Target, a lactococcin 972 family bacteriocin from Micrococcales: MATAETSWVGGGYWDRGADNKDVWSFYDHATKVHKASTLGREGTKSSGWIQPGKRAISIQLVKLSGNRAYYDFK

Starting nanobody, numbered sequentially along its chain: EVQLVESGGGTVQPGGSLRLSCEVSGTISRIFSMGWDRQAPGKQRELVATIFASGSTNYADSVKGRFAISRDKDKNTVYLEMNNLKPEDTAVYYCDVAARLVGDDDAEQSWGQGTQVTVSS

The two are predicted to dock like this:
Amino acid sequence: MATAETSWVGGGYWDRGADNKDVWSFYDHATKVHKASTLGREGTKSSGWIQPGKRAISIQLVKLSGNRAYYDFK
Amino acid sequence: EVQLVESGGGTVQPGGSLRLSCEVSGTISRIFSMGWDRQAPGKQRELVATIFASGSTNYADSVKGRFAISRDKDKNTVYLEMNNLKPEDTAVYYCDVAARLVGDDDAEQSWGQGTQVTVSS
């Protein structure tokens, strides 16, 4: 059971998904400070705020249910 | 531990082409992404191209249509085909990987030592 999806959102490129093992969020933004986060086994895990032109990454092991991926920018 | 070895850099004239390679080795249980960054003298490092485990790719606007990233999953090798090179592409190019190591619960991002690309007129 796996989901994986990519989207151009908020002016950036968001790759995210989850399968039986991992939940992940990748968010790249050329012009804005941005962040990627996941909700998984360790709770909410954040990349922190990442400078434009650099990759924001959050990856962790899944919990039983309710795994999620997020992006943000400012 | 992860080791990344870049190769394929060099000096070319404007309009020329290069193919960069990066071989990733180590005790890796899963690769989530592979990519290339670059840093020109006096500038901050910037993302150039990324290929995700899904096969999807993303590029910096400045290289779209000229550079192509690809991956050989049998060897854990990522490539960057660079065409129509311009002087502004001159930089040290770094391979990057986001991977989980065997025995770790966390995934980490790692970078190689870099390979110089010089485009001189």

All structures and outcomes here were computed rather than measured, and real binding may differ.

## Round 1: F32N

Basically, F32N pushed predicted binding far downward. In the starting design, F32 in CDR1 lay against target D22, F26 and I59. With asparagine there, the binder could not be placed reliably, which suggested that a small polar amide was a poor substitute for a ring on this largely hydrophobic patch. F32 was kept.

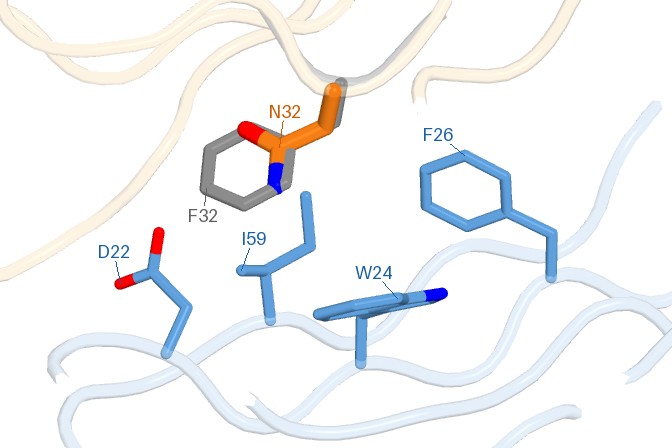
F32N beside target D22, W24, F26 and I59, with the old side chain gray, the new one orange and target residues blue. These views use one predicted model apiece and draw its polar contacts as dashes; the text follows the consensus of the predictions, so the two can differ.

## Round 2: S33I+N58P

As for S33I+N58P, the binder ended up binding better in the prediction. S33 in CDR1 had touched only target F26, while the larger isoleucine also reached target R55. In CDR2, proline kept the contact that N58 had made with target Y13.

Binder F52, A53 and S54 picked up target T6, W24 and A4, respectively, and framework L47 let go of target G53 and K54. Closer packing by the two loops may explain the gain, though neither edit was tried alone. This became the best design so far.

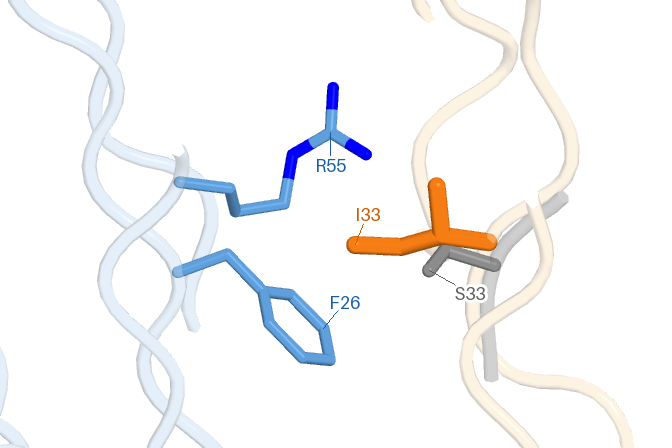
S33I beside target F26 and R55.

## Round 3: S54Y+R100H

Once the binder acquired S54Y+R100H, the modelled complex was far less stable. S54 in CDR2 had sat against target A4 and E5 and hydrogen-bonded to target T6 and D15. Tyrosine kept only the A4 contact and reached instead to target D19 and W24, while binder F52 and A53 lost packing. In CDR3, histidine replaced the salt bridge from R100 to target D22 with a hydrogen bond. Either change could have been costly, and both were dropped.

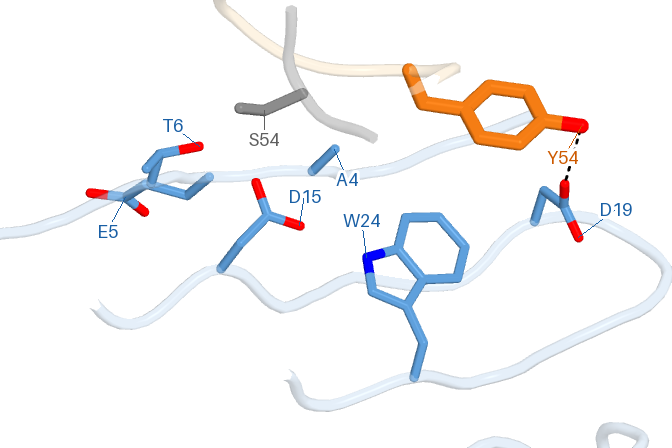
S54Y among target A4, E5, T6, D15, D19 and W24.

## Round 4: S56D+R100Y

As a result of S56D+R100Y, much predicted affinity was lost. S56 in CDR2 had rested on target T6, and R100 had paired with target D22. No dependable pose emerged, so the new contacts were unknown. Adding an acid and removing a base plausibly suited this aspartate-rich surface poorly. Neither edit was kept.

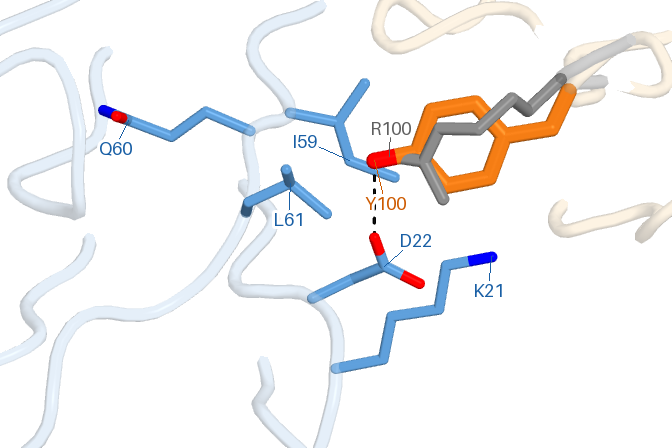
R100Y near target K21, D22, I59, Q60 and L61.

## Round 5: R100L

In this binder, R100L reduced predicted binding. Arginine had formed a salt bridge with target D22 while lying close to the like charge of target K21, and leucine only grazed the two. The attraction apparently outweighed the repulsion, and R100 stayed.

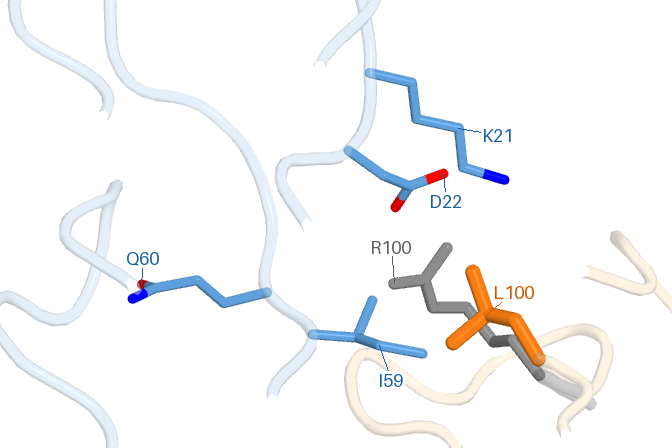
R100L near target K21, D22, I59 and Q60.

## Round 6: I33R+F52R+D105S

Variant I33R+F52R+D105S showed a large loss in computed affinity. I33 had contacted target F26 and R55, F52 had covered target T6, Y13, D15 and F26, and D105 in CDR3 had sat near target E42. The variant had no trustworthy placement. Two arginines on an aromatic surface near target R55 probably cost more than removing an acid beside target E42 could repay. The edits were discarded.

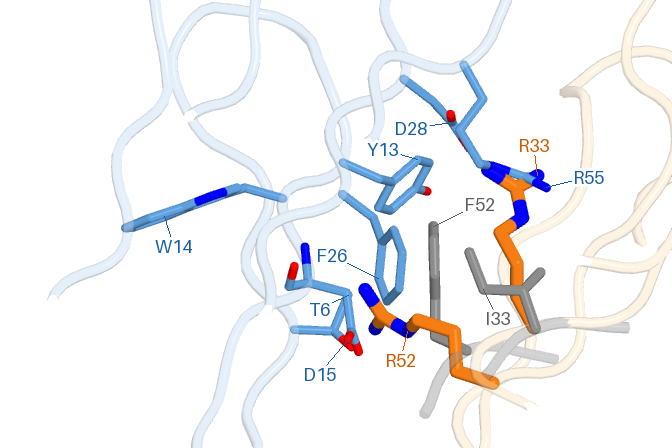
F52R and I33R, laid onto the earlier design's pose, near target Y13, D15, F26 and R55.

## Round 7: F52G+S54P

F52G+S54P pushed modelled binding sharply downward. Of the broad contact made by F52, glycine retained only a faint touch on target D15. Proline, with neither a hydroxyl nor a backbone NH, lost the hydrogen bonds from S54 to target T6 and D15. The binder shifted, and its T50 lost a hydrogen bond to target R55. CDR2 seemed to have lost its footing, and neither edit was carried forward.

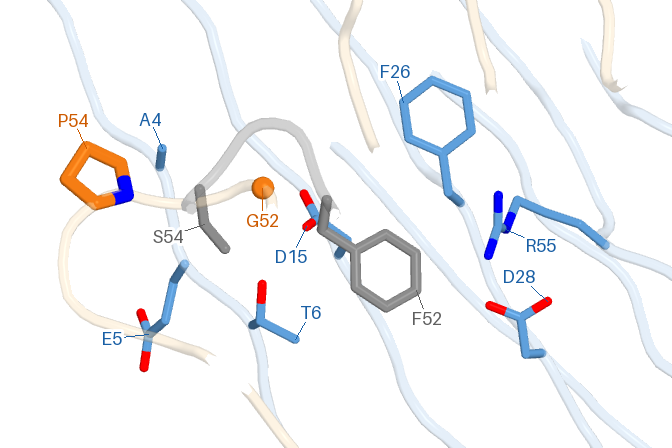
F52G and S54P near target A4, E5, T6, D15 and F26.

## Round 8: T50Q+F52K+D106Y

With T50Q+F52K+D106Y, the binder was predicted to end up binding far worse. The edits replaced the threonine bonded to target R55, the ring lying against target Y13 and F26, and the CDR3 aspartate paired with target K45. The resulting pose was too uncertain to read, and the loss could not be assigned to one edit. The round 2 design remained the best so far.

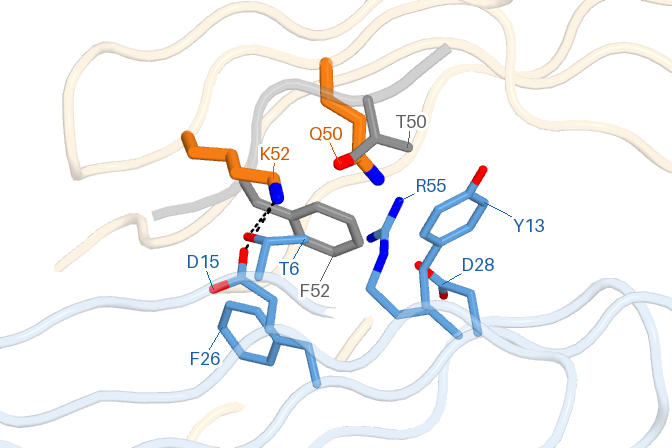
F52K and T50Q near target Y13, D15, F26 and R55.

## Round 9: F32L+A53S

After the binder acquired F32L+A53S, the predicted complex was about as stable as before. Leucine preserved the contacts of F32 with target W24, F26 and I59, but not with target D22. Serine stayed against target W24, as alanine had, and added hydrogen bonds to it and to target D15. Binder S54 meanwhile lost its own bonds to that aspartate, so gains and losses may have cancelled. The pair was not adopted.

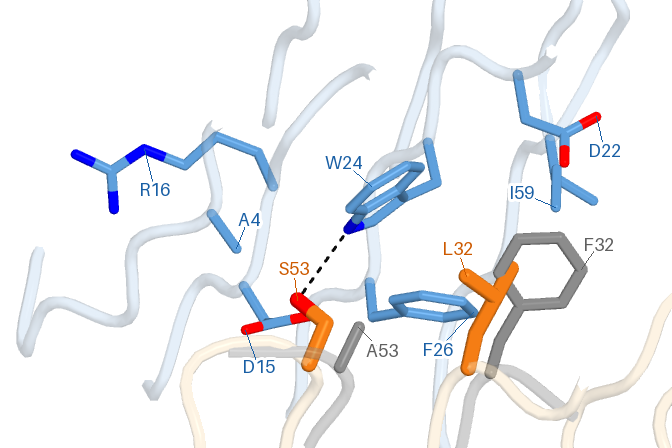
F32L and A53S near target D15, D22, W24, F26 and I59.

## Round 10: F52P

As a result of F52P, a great deal of computed affinity was lost. Proline touched target T6 but gave up target Y13, D15 and F26, and binder S54 and S56 lost contacts too. This single edit pointed to F52 as an anchor, although proline may also have distorted CDR2. Phenylalanine was retained.

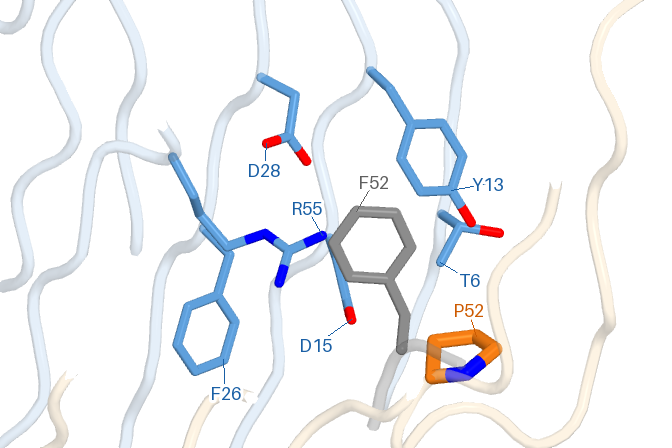
F52P near target T6, Y13, D15 and F26.

## Round 11: S54G

In this binder, S54G weakened predicted binding. Serine had hydrogen-bonded to target T6 and D15, whereas glycine merely brushed target A4 and D15. The missing hydroxyl was a likely cause, perhaps along with a more flexible loop. The edit was dropped.

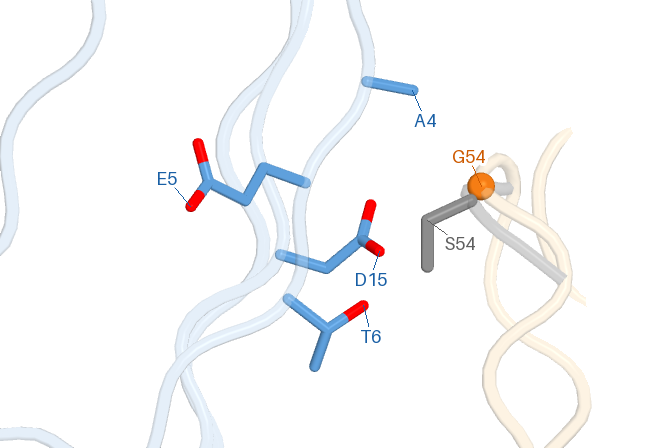
S54G beside target A4, E5, T6 and D15.

## Round 12: S56E+P58Q+D105P

Variant S56E+P58Q+D105P came out with a large loss in predicted affinity. S56 and P58 had lain against target T6 and Y13, respectively, and D105 had been near target E42. No reliable pose was found, so contacts could not explain the result. As in round 4, an acid at binder position 56 accompanied a large loss, but again alongside other edits. None was kept.

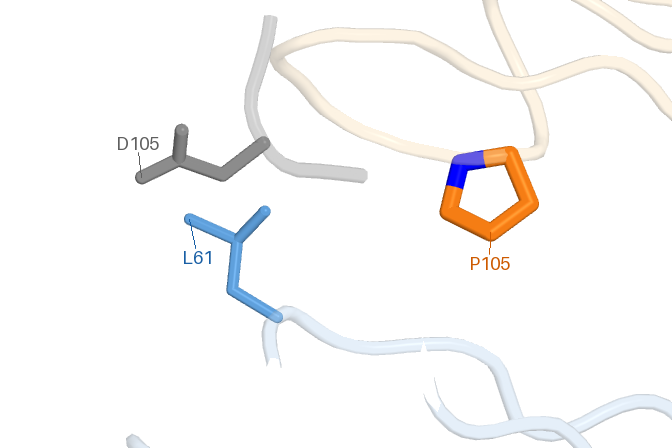
D105P, laid onto the earlier design's pose, near target L61.

## Round 13: A53S+P58K

A53S+P58K pushed expected binding downward. Lysine still contacted target Y13, as proline had. This time S53 made only a glancing contact with target W24, and binder S54 lost its bonds to target D15 without S53 taking them over. That uncompensated loss, or the removal of proline's rigidity, may have been responsible. The best design so far was unchanged.

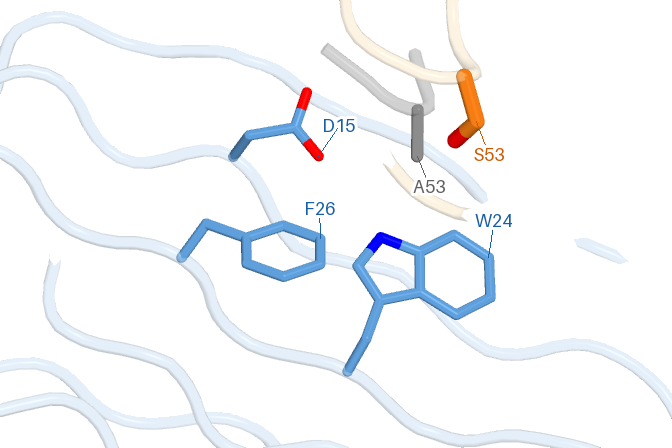
A53S beside target D15, W24 and F26.

## Round 14: R30K+A53S+S54T

As for R30K+A53S+S54T, the modelled binder ended up binding better. Lysine in CDR1 preserved the salt bridges from R30 to target D19 and D22. S53 kept alanine's contact with target W24 and took over the hydrogen bonds to target D15, while T54 retained those parts of serine's role that involved target A4, E5 and T6.

Framework L47 regained contact with target G53, K54 and R55. Binder D105 no longer sat near target E42, and binder D106 lost its salt bridge to target K45. Sharing the polar contacts between two hydroxyl side chains may have helped, but no edit was isolated. All three entered the best design so far.

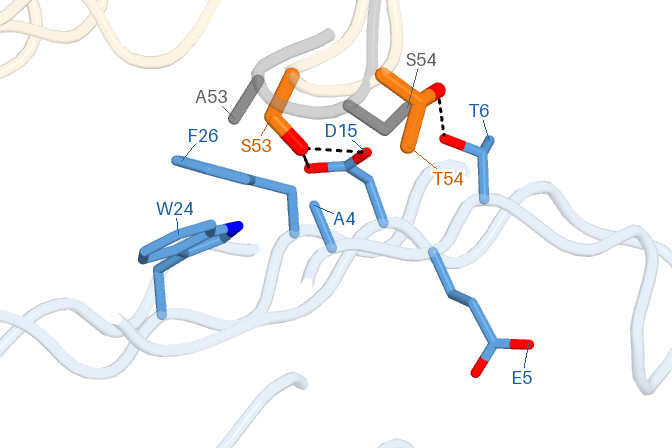
S54T and A53S beside target A4, E5, T6, D15 and W24.

## Round 15: E108Y

With E108Y added, the computed complex was about as stable as before. Neither glutamate nor tyrosine at this CDR3 position made a lasting contact with the target, which probably explained the indifference. E108 stayed.

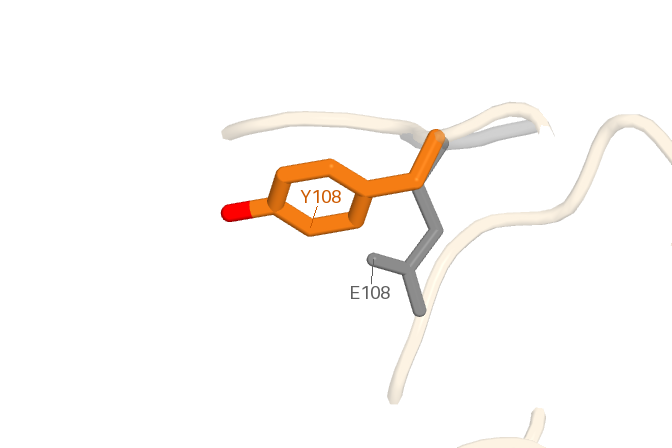
E108Y, with no target residue close enough to be drawn.

## Round 16: D96Y

As a result of D96Y, predicted affinity was gained. D96 in CDR3 had formed a salt bridge with target R55, and tyrosine packed against that arginine instead. An aromatic ring can cover an arginine at a lower desolvation cost than a carboxylate, which may account for the gain. Binder S53 also added a hydrogen bond to target W24, while binder L47 and T50 lost some packing. Y96 joined the best design so far.

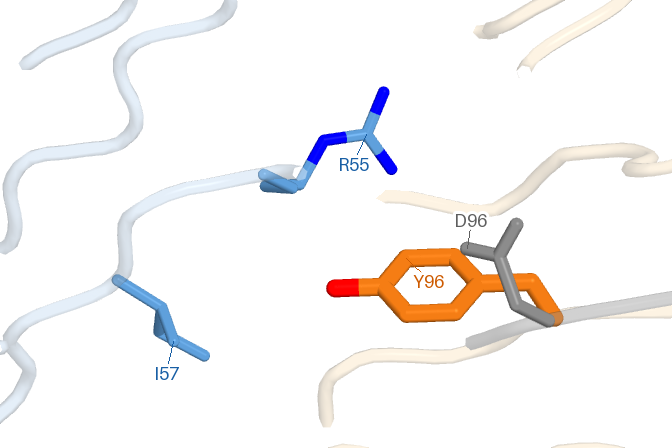
D96Y beside target R55 and I57.

## Round 17: F32I+D105S

In this binder, F32I+D105S reduced modelled binding. Isoleucine held on to target W24, F26 and I59 but lost phenylalanine's contact with target D22. D105 had by then settled against target L61, and serine made no consistent contact. Leucine had lost the same D22 contact in round 9 with no net penalty, so isoleucine's branching or the CDR3 change may have mattered more. Both edits were dropped.

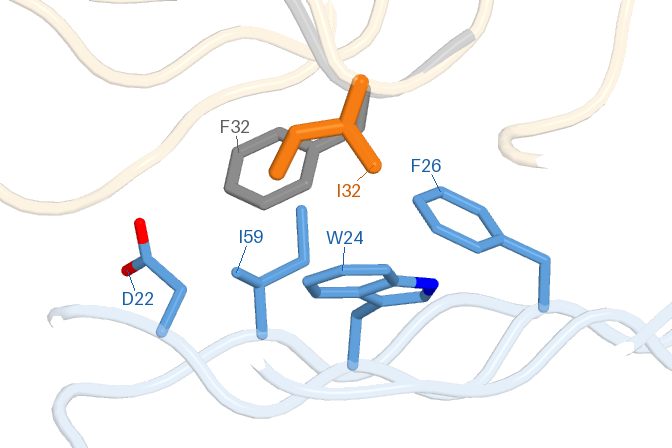
F32I beside target D22, W24, F26 and I59.

## Round 18: A98F

Variant A98F showed a loss in predicted affinity. Alanine in CDR3 had touched target F26, and phenylalanine extended to target I57 and I59 as well. Despite further gains elsewhere, binder K30 lost its salt bridge to target D22, F52 left target Y13, and S53 lost its backbone hydrogen bond to target D15. The bulkier ring seemed to have unsettled the other loops, and A98 was kept.

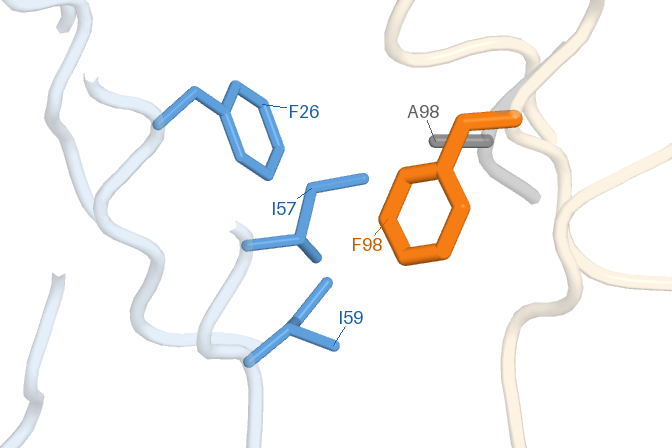
A98F beside target F26, I57 and I59.

## Round 19: R100T

Basically, R100T drove predicted binding far downward. Arginine had paired with target D22 and lain against target K21 and L61. Threonine found no stable partner, the binder shifted, and its S53 lost the hydrogen bond to target W24. Together with the histidine, tyrosine and leucine variants, this suggested that the position needed both reach and positive charge. R100 was retained.

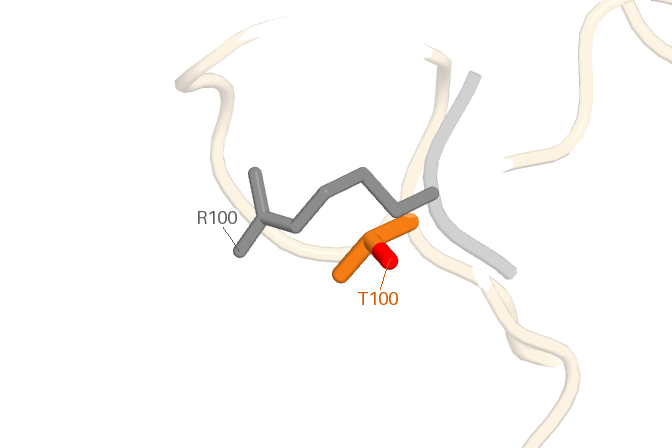
R100T, with the old binder laid onto the new pose.

## Final design

The best design overall came from round 16. It carried R30K+S33I+A53S+S54T+N58P+D96Y, had a confidently modelled interface, and was predicted to bind far better than the start.

Final sequence: EVQLVESGGGTVQPGGSLRLSCEVSGTISKIFIMGWDRQAPGKQRELVATIFSTGSTPYADSVKGRFAISRDKDKNTVYLEMNNLKPEDTAVYYCYVAARLVGDDDAEQSWGQGTQVTVSS

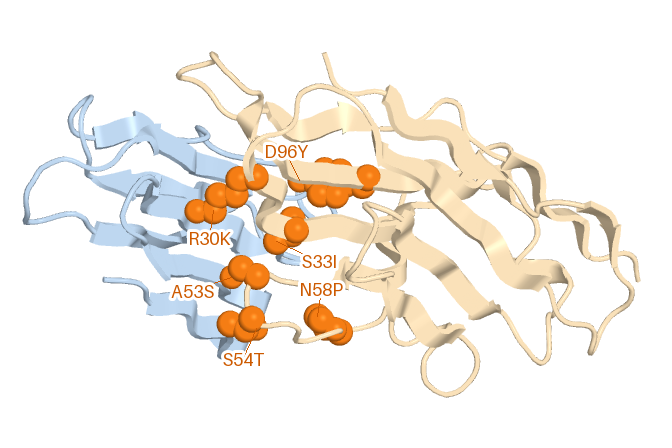
The final complex, with the target pale blue, the binder pale orange and side chains that differ from the start as orange spheres.

## What the predictions favored

The predictions favored hydrophobic cover for the target's strands: F32 on target W24, F26 and I59, F52 on target T6, Y13 and D15, and I33 on target F26 and R55. Tyrosine was preferred to aspartate at binder position 96, against target R55. Around this core, the best design used small hydroxyl side chains at 53 and 54 for target D15, W24 and T6, proline at 58 against target Y13, and long basic side chains at 30 and 100 for the acidic patch of target D19 and D22.

The changes to avoid in the binder were replacing F52 or R100, putting asparagine at 32, removing the side chain at 54, and crowding position 98 with a ring. Leucine at 32 appeared tolerable, while acids at 56 and tyrosine or proline at 54 looked unfavorable, though these were all tried only in combinations.